# A minibinder against proteophosphoglycan 5

The target is bacterial proteophosphoglycan 5, possibly a single domain of it: MIVLDLPSPHALRGGWAALAAVYAGRGWTDVRALPDRWLYHDGGGNWATLRFHDASRAVLFGHDHEYSETYFGAAAEYFGEEETDLLAGAPDWWSADLDPSPSGEWIGFIYGWDGSTWRRAPYAKPDGFDSVGLIRACSLEGTGFLAEFAQEALGLVGDPDPEALAALVAADADITPALLEAVVPGWDIAAGVAAGRAFLAHGGASGARGPNQPARG

The starting design is a 71-residue helical minibinder: SKEEKRKRRKEIYRLAYEEVREYYEENRDDIGKGKDEKVQEFEDRYPFLDDADKEFVRDMFEGWIKWYGEE

Computed backbone of the complex, before any changes:
């Protein structure tokens, strides 16, 4: 297995929830939390899904329609390519519930989070994760990506206040109407708040860093 | 060629994604409504789609409805 240097699911929650809230403010649900997973789409056919297996384990999988050179399962047959075993050496729980999102047979990467470390199968071909843009989208701290992404897909007029964006992300899915209004005044704030708050069901710092954990421990 | 087939099928994926997104936006109050009609319109618009392409496109629509249409 290859160890990956990626933000934990906990570290991704704030930005992912903020992005979902902005999307839902215009009635778009391409980025959202479901009972057992978080969905991300970049608006151009590239996607990632983070599926929670339990409180500490999750699987991140997705596809870039242009830059994934790894073809897994049915995608290898459809494209006429040599299959890349994205599950090579993986524990069984990685594949236990790999229900395809819009094109499940088009998975280009599968990464497992075991509660402390991201891992992937060994392969040499580019899997497309870097170009999917999930990490950049979730890092809304004064970056242009949220504003650009929202502006192009959702018709955002003018630049959001960078301080408001940072505060929205820092809420870590505990989004209030005031936080969202400051970023996208006049949008459907109730829908956006509900969409962002749906992320509270998962990705908390459970077990990793509770303030009430035994001293020493 | 193999490379031409791969490029063609990646373009079909991109076109299908745009169609599914448009369908979702137009029908978000009653997701699933008119899905078969929309898929047929897509297939009629692109008569070069083979059976594997059509199956892929139908699977994409069904996956989107399952994951983005619930709630």
């Amino acid at each position: 297995m290859i160890v990956l240097d990626l933000p934990s699911p906990h570290a991704l929650r704030g930005g992912w929830a903020a992005l979902a809230a902005v999307y839902a403010g215009r009635g778009w649900t391409d980025v959202r939390a479901l009972p057992d997973r978080w969905l991300y789409h970049d608006g151009g056919g590239n996607w990632a899904t983070l599926r929670f297996h339990d409180a500490s384990r999750a699987v991140l999988f997705g596809h870039d329609h242009e830059y994934s050179e790894t073809y897994f399962g049915a995608a290898a047959e459809y494209f006429g390519e040599e299959e890349t075993d994205l599950l090579a050496g993986a524990p069984d729980w990685w594949s236990a519930d790999l229900d395809p999102s819009p094109s499940g047979e088009w998975i280009g990467f599968i990464y497992g989070w075991d509660g402390s470390t991201w891992r992937r199968a060994p392969y040499a071909k580019p899997d497309g994760f870097d170009s999917v843009g999930l990490i950049r989208a979730c890092s809304l701290e004064g970056t242009g990506f949220l504003a650009e992404f929202a502006q192009e897909a959702l018709g955002l007029v003018g630049d959001p206040d960078p301080e408001a964006l940072a505060a929205l992300v820092a809420a870590d899915a505990d989004i209030t109407p005031a936080l969202l209004e400051a970023v996208v005044p006049g949008w459907d704030i109730a829908a956006g708040v509900a969409a962002g708050r749906a992320f509270l069901a998962h990705g908390g710092a459970s077990g990793a860093r509770g303030p009430n954990q035994p001293a020493r421990g | 060629s193999k490379e031409e087939k791969r490029k063609r099928r990646k373009e079909i994926y991109r076109l299908a994604y745009e169609e599914v997104r448009e369908y979702y936006e137009e029908n978000r109050d009653d997701i699933g409504k008119g899905k078969d009609e929309k898929v047929q319109e897509f297939e009629d618009r692109y008569p070069f789609l083979d059976d594997a392409d059509k199956e892929f496109v139908r699977d994409m629509f069904e996956g989107w409805i399952k994951w983005y249409g619930e709630e």

The binder's first helix runs from the target's Phe79 and Glu81, past His65 and His41, to Trp28. Its third helix meets the target's Tyr78 at one end and sets aromatic side chains around Pro102 at the other. All structures and binding effects here, however plausible, are computed rather than measured.

Each round alters the baseline, the best design so far. Substitutions always refer to the binder.

## Round 1: Arg9Leu/Tyr17Met

Arg9 hydrogen-bonds to the backbone of target Tyr78 and rests against Tyr78 and Phe79. Tyr17 covers the target's His41 and Gly43 to Gly45. After the substitutions, the binder is predicted to hold on more loosely than the baseline. No reliable pose emerges, but leucine cannot make arginine's hydrogen bond, and methionine lacks a flat ring to lay over glycines.

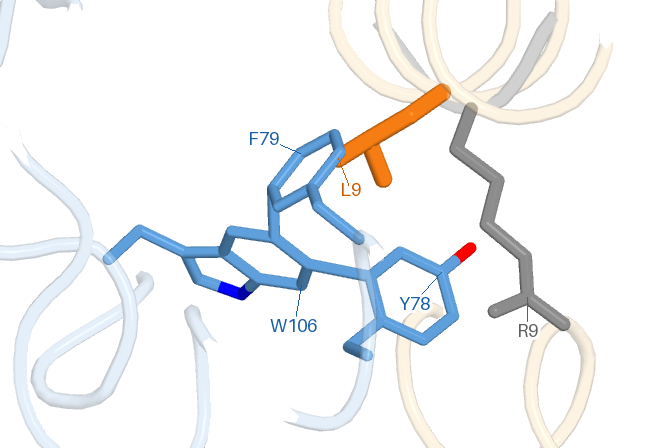
Arg9Leu, overlaid on the earlier pose near target Tyr78 and Phe79, with the old side chain gray, the new one orange and target residues blue. In every panel, a dashed line is a polar contact in that particular model; the text counts only contacts that most of the models share.

## Round 2: Tyr13Gly/Phe56Gln

Tyr13 contacts the target's Gly45, His63 and His65, hydrogen-bonding to Ser103 and the Gly45 backbone. Phe56 leans on target Tyr78. The predicted effect is favorable, and this becomes the baseline.

Gly13 makes no lasting contact. Gln56 keeps target Tyr78, adds Trp106 and hydrogen-bonds to the Gly104 backbone. An amide may suit this partly polar site, although relief of crowding at 13 could also contribute.

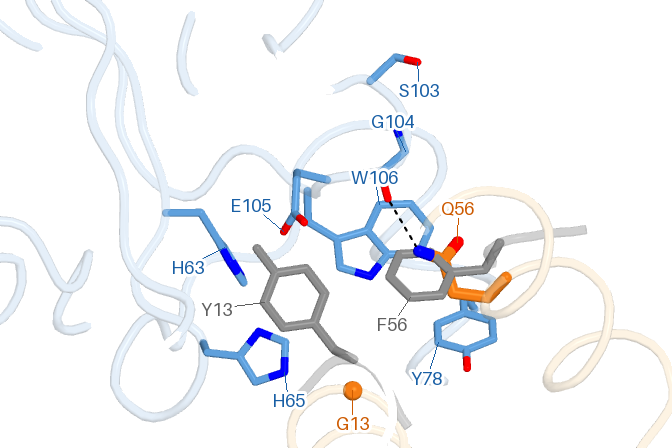
Tyr13Gly/Phe56Gln near target His65, Tyr78, Gly104 and Trp106.

## Round 3: Arg9Tyr/Arg14Met

Arg9 holds the target's Tyr78 backbone, while Arg14 lies against its His65. The pair sharply weakens predicted affinity. The binder cannot be placed with confidence, so the cause is uncertain, though two positive charges are removed beside a largely acidic surface.

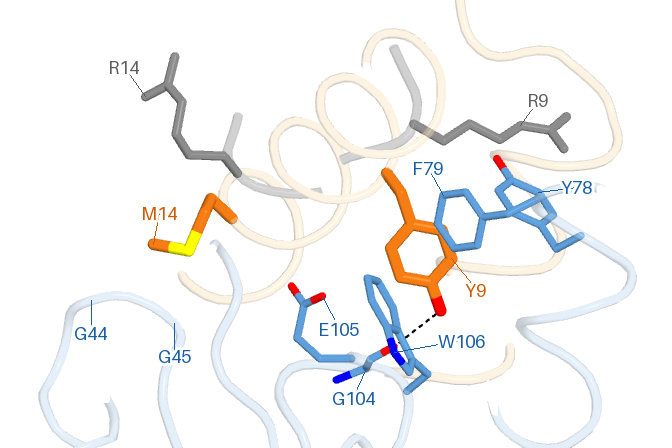
Arg9Tyr/Arg14Met near target Gly44, Gly45, Tyr78 and Phe79.

## Round 4: Arg6Lys/Tyr17Ala/Arg28Pro/Asp59Leu

Arg6 touches target Phe79 and forms a salt bridge with Glu81. Tyr17 covers the target's glycines, Arg28 hydrogen-bonds to its Gly27 backbone, and Asp59 grazes its Ser103 and Gly104. Against the baseline, the variant is expected to lose heavily. No dependable pose results. The missing Tyr17 ring and Arg28 hydrogen bond are plausible causes.

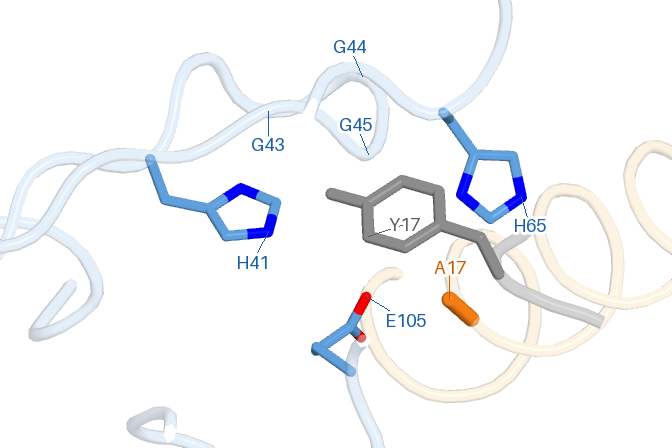
Tyr17Ala, overlaid on the earlier pose near target His41 and Gly43 to Gly45.

## Round 5: Arg21Gln/Gln56His/Gly63Pro/Tyr68Phe

Arg21 pairs with target Asp30 and rests on Trp28, and Gln56 links target Tyr78, Gly104 and Trp106. Gly63 skims target Pro102 and Ser103, while Tyr68 meets Thr29. The modelled grip is far looser, with no settled pose. Glutamine cannot preserve the salt bridge, and proline may distort the third helix.

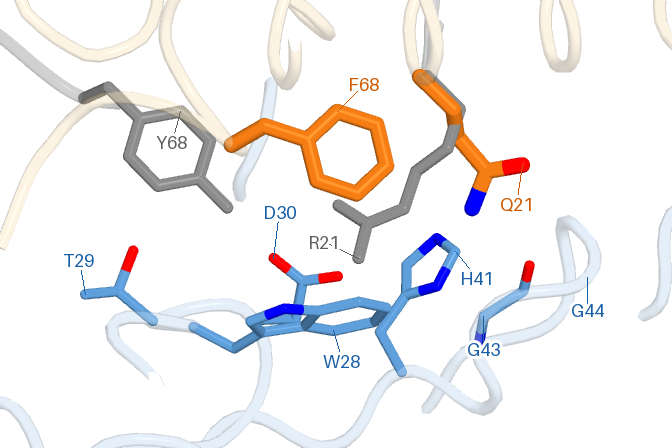
Arg21Gln/Tyr68Phe, overlaid on the earlier pose near target Trp28, Thr29 and Asp30.

## Round 6: Tyr24Ser/Asp53Leu/Gly63Leu/Trp67Ile

Tyr24 and Gly63 only brush the target. Asp53 hydrogen-bonds to target Tyr78, and Trp67 sits against its Leu39 and Pro102. The computed effect is strongly unfavorable. The pose is unresolved, but giving up both a hydrogen bond and a broad indole surface could account for the loss.

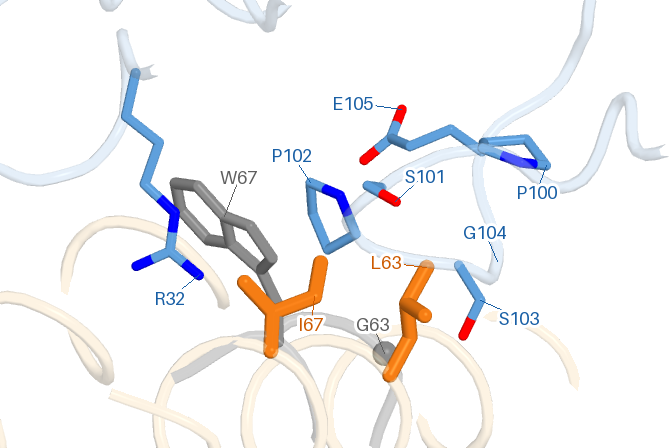
Gly63Leu/Trp67Ile, overlaid on the earlier pose near target Pro100 to Glu105.

## Round 7: Arg28Met/Met60Asn

Arg28 bonds to the target's Gly27 backbone, and Met60 lightly touches its Ser103 to Glu105. Predicted affinity falls steeply.

Met28 finds no stable partner, and Asn60 stays marginal. Binder Gln56 loses its backbone bond, Tyr17 slips off target Gly43 and Gly45, and binder Asp59 approaches target Glu105. Lost hydrogen bonds and charge repulsion may both matter.

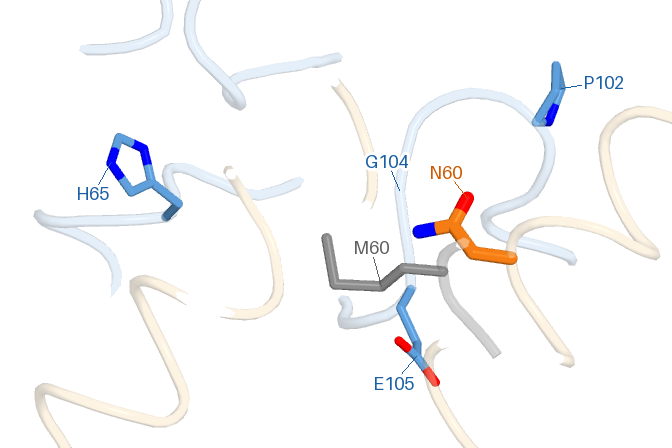
Met60Asn near target Pro102, Gly104 and Glu105.

## Round 8: Lys2Pro/Lys10Tyr/Arg14Gln/Arg28Lys

Lys10 hydrogen-bonds to target Tyr71 and the Ser68 backbone and touches Phe79. Lys2 grazes target Gly80, Arg14 meets His65, and Arg28 holds Gly27. The variant likely loses to the baseline on predicted binding.

The pose shifts. Tyr10 keeps the Tyr71 bond but not the backbone one, Gln14 makes only glancing contact, and Pro2 and Lys28 make nothing lasting. Gln56 again loses its bond. Positive charge alone seems insufficient to hold position 28 on the target.

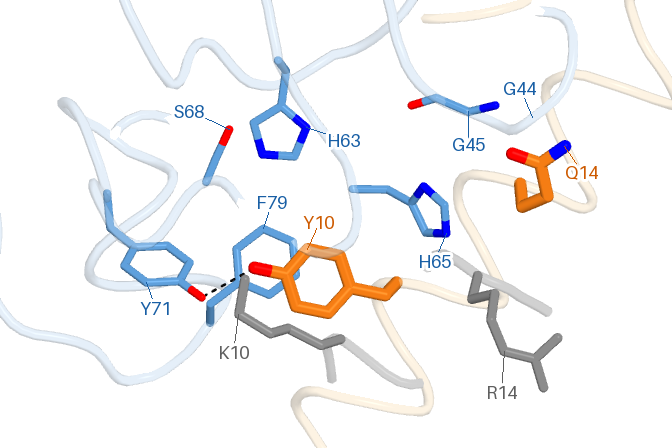
Lys10Tyr/Arg14Gln near target His65, Ser68, Tyr71 and Phe79.

## Round 9: Asp53Gln/Tyr68Glu

Asp53 bonds to target Tyr78, and Tyr68 rests on target Thr29. With both replaced, the binder is predicted to hold far more loosely. No trustworthy pose is found, though Glu68 could bring a negative charge close to the target's Asp30.

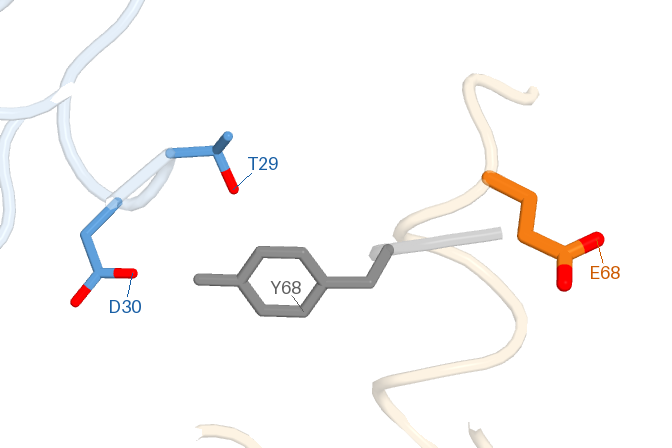
Tyr68Glu, overlaid on the earlier pose near target Thr29 and Asp30.

## Round 10: Arg9Val/Glu70Pro

Arg9 engages target Tyr78 and Phe79, whereas Glu70 has no regular partner. The predicted effect is highly unfavorable.

Val9 still touches both rings but cannot bond to the backbone, and binder Ala52 leaves Tyr78. Pro70 remains disengaged. Nonpolar contact appears insufficient at 9, although the proline may share responsibility.

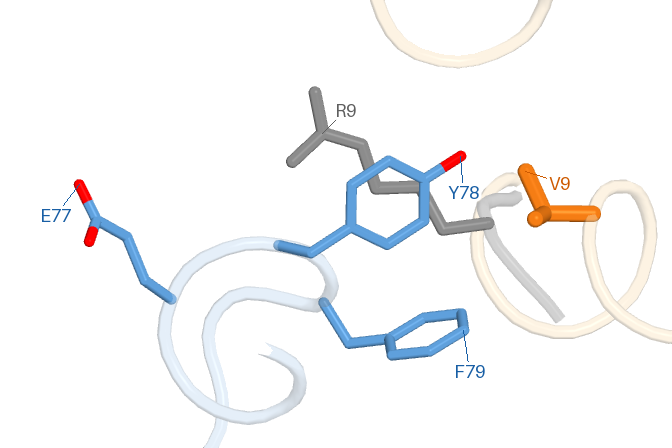
Arg9Val near target Glu77, Tyr78 and Phe79.

## Round 11: Arg6Lys/Asp59Glu

Arg6 contacts target Phe79 and pairs with Glu81, while Asp59 skims target Ser103 and Gly104. The substitutions improve predicted affinity and enter the baseline.

Lys6 retains those contacts and adds a salt bridge to target Glu69, as does binder Lys10. Glu59 stays peripheral. Better charge pairing is the likely explanation, though Lys6 did not rescue round 4.

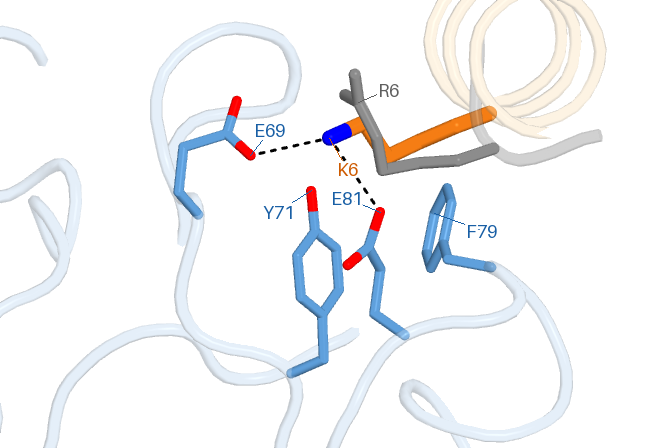
Arg6Lys near target Glu69, Phe79 and Glu81.

## Round 12: Gly13Tyr/Gln56Tyr

Gly13 has no persistent contact, and Gln56 spans target Tyr78, Gly104 and Trp106. The variant is expected to bind far less well than the baseline.

Tyr13 regains target His63 and His65 without its original hydrogen bonds, and Tyr56 keeps only Tyr78. Together with round 2, this suggests that rings at both positions fit poorly, without showing which matters more.

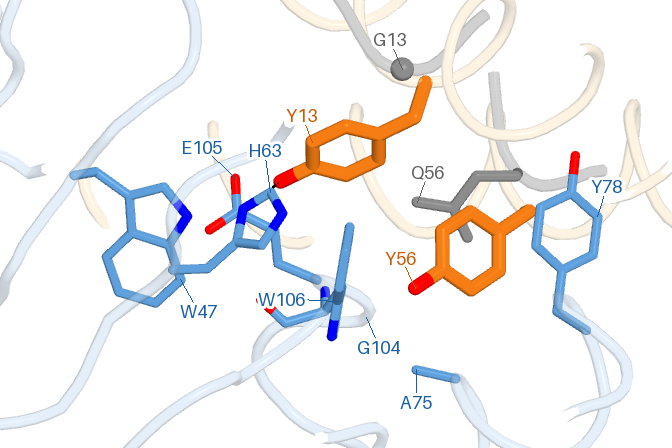
Gly13Tyr/Gln56Tyr near target His63, Tyr78, Gly104 and Trp106.

## Round 13: Arg9Leu/Arg28His/Tyr68Trp/Glu71Met

Arg9 and Arg28 bond to the target's backbone. Tyr68 now only brushes the target around Asp30, and Glu71 is free. Afterwards, the modelled hold is much looser.

Leu9 keeps its aromatic neighbors and Trp68 meets target Asp30, but His28 and Met71 make no lasting contact. Both arginine hydrogen bonds vanish, along with the salt bridges to target Glu69, probably outweighing the new packing.

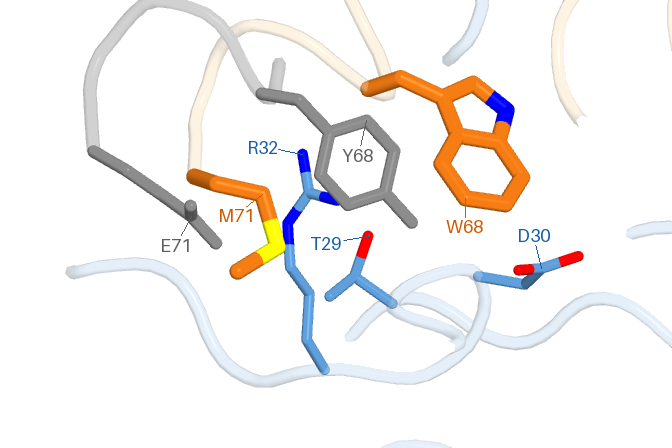
Tyr68Trp/Glu71Met near target Thr29, Asp30 and Arg32, with the old binder overlaid on the new pose.

## Round 14: Arg9Asn/Arg28Ile

The two arginines bond to the backbone at target Tyr78 and Gly27, respectively. The computed effect is strongly unfavorable, leaving no convincing pose. Asparagine can donate a hydrogen bond but is probably too short, and isoleucine's side chain has no donor.

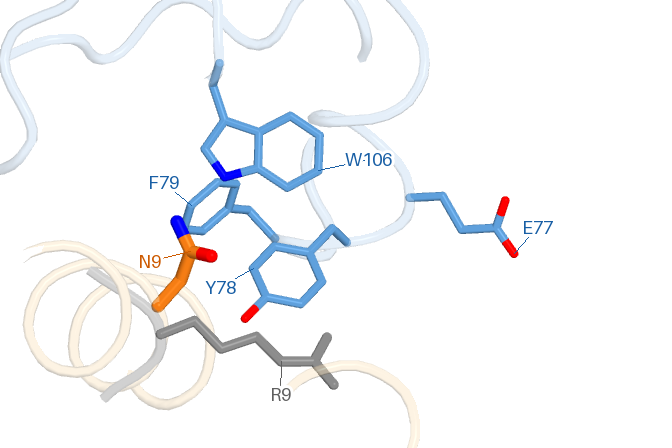
Arg9Asn, overlaid on the earlier pose near target Tyr78 and Phe79.

## Round 15: Gly13Ile/Val39Ala/Glu59Leu/Gly69Thr

Gly13, Val39 and Gly69 have no consistent target contact, and Glu59 grazes target Gly104. The set improves predicted affinity and is carried forward.

Ile13 settles against target His65, while binder Tyr17 gains contact there and a hydrogen bond to target His41, losing one to Asp30. Leu59 and Thr69 touch lightly, and Ala39 stays clear. Moderate bulk at 13 and less negative charge near target Glu105 may help, but no substitution is isolated.

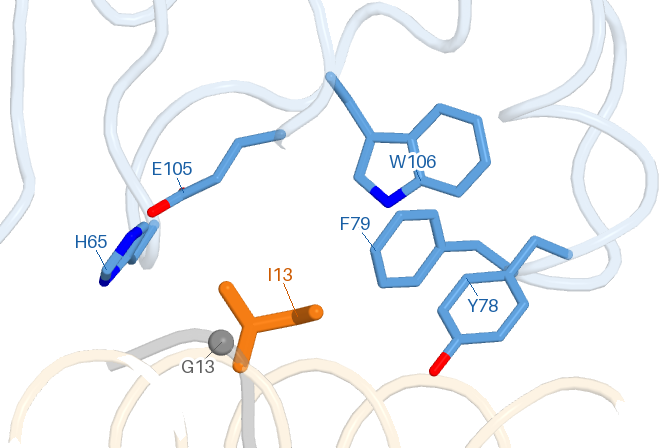
Gly13Ile near target His65, Tyr78 and Phe79.

## The resulting design

The best design overall comes from round 15: SKEEKKKRRKEIIRLAYEEVREYYEENRDDIGKGKDEKAQEFEDRYPFLDDADKEQVRLMFEGWIKWYTEE

It differs from the start by Arg6Lys/Tyr13Ile/Val39Ala/Phe56Gln/Asp59Leu/Gly69Thr and is predicted to bind far better, with a confidently modelled interface.

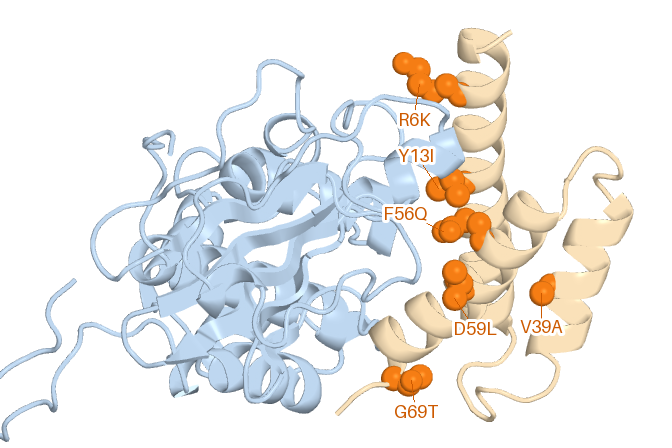
The final complex, with the target pale blue, the binder pale orange and side chains changed from the start as orange spheres.

## What the target wants

The predictions favor long, positive side chains on the binder's first helix and the following loop. Lys6 and Lys10 serve the target's acidic patch at Glu69 and Glu81, Arg21 pairs with its Asp30, and Arg9 and Arg28 reach its backbone. Every variant replacing either of these last two arginines fares worse, though always alongside other substitutions.

Binder Tyr17, Trp64 and Trp67 supply broad rings around target His41, with a smaller aliphatic residue at binder position 13 against target His65. Near target Tyr78, the predictions favor polar partners: the binder's Asp53 and Gln56, the latter also bonding to the target's Gly104 backbone.

They argue against shortening the arginines, stripping the rings at 17 and 67, or placing aromatics at both 13 and 56. More tentatively, they disfavor proline within the third helix and acidic side chains crowding the target's Asp30 or Glu105.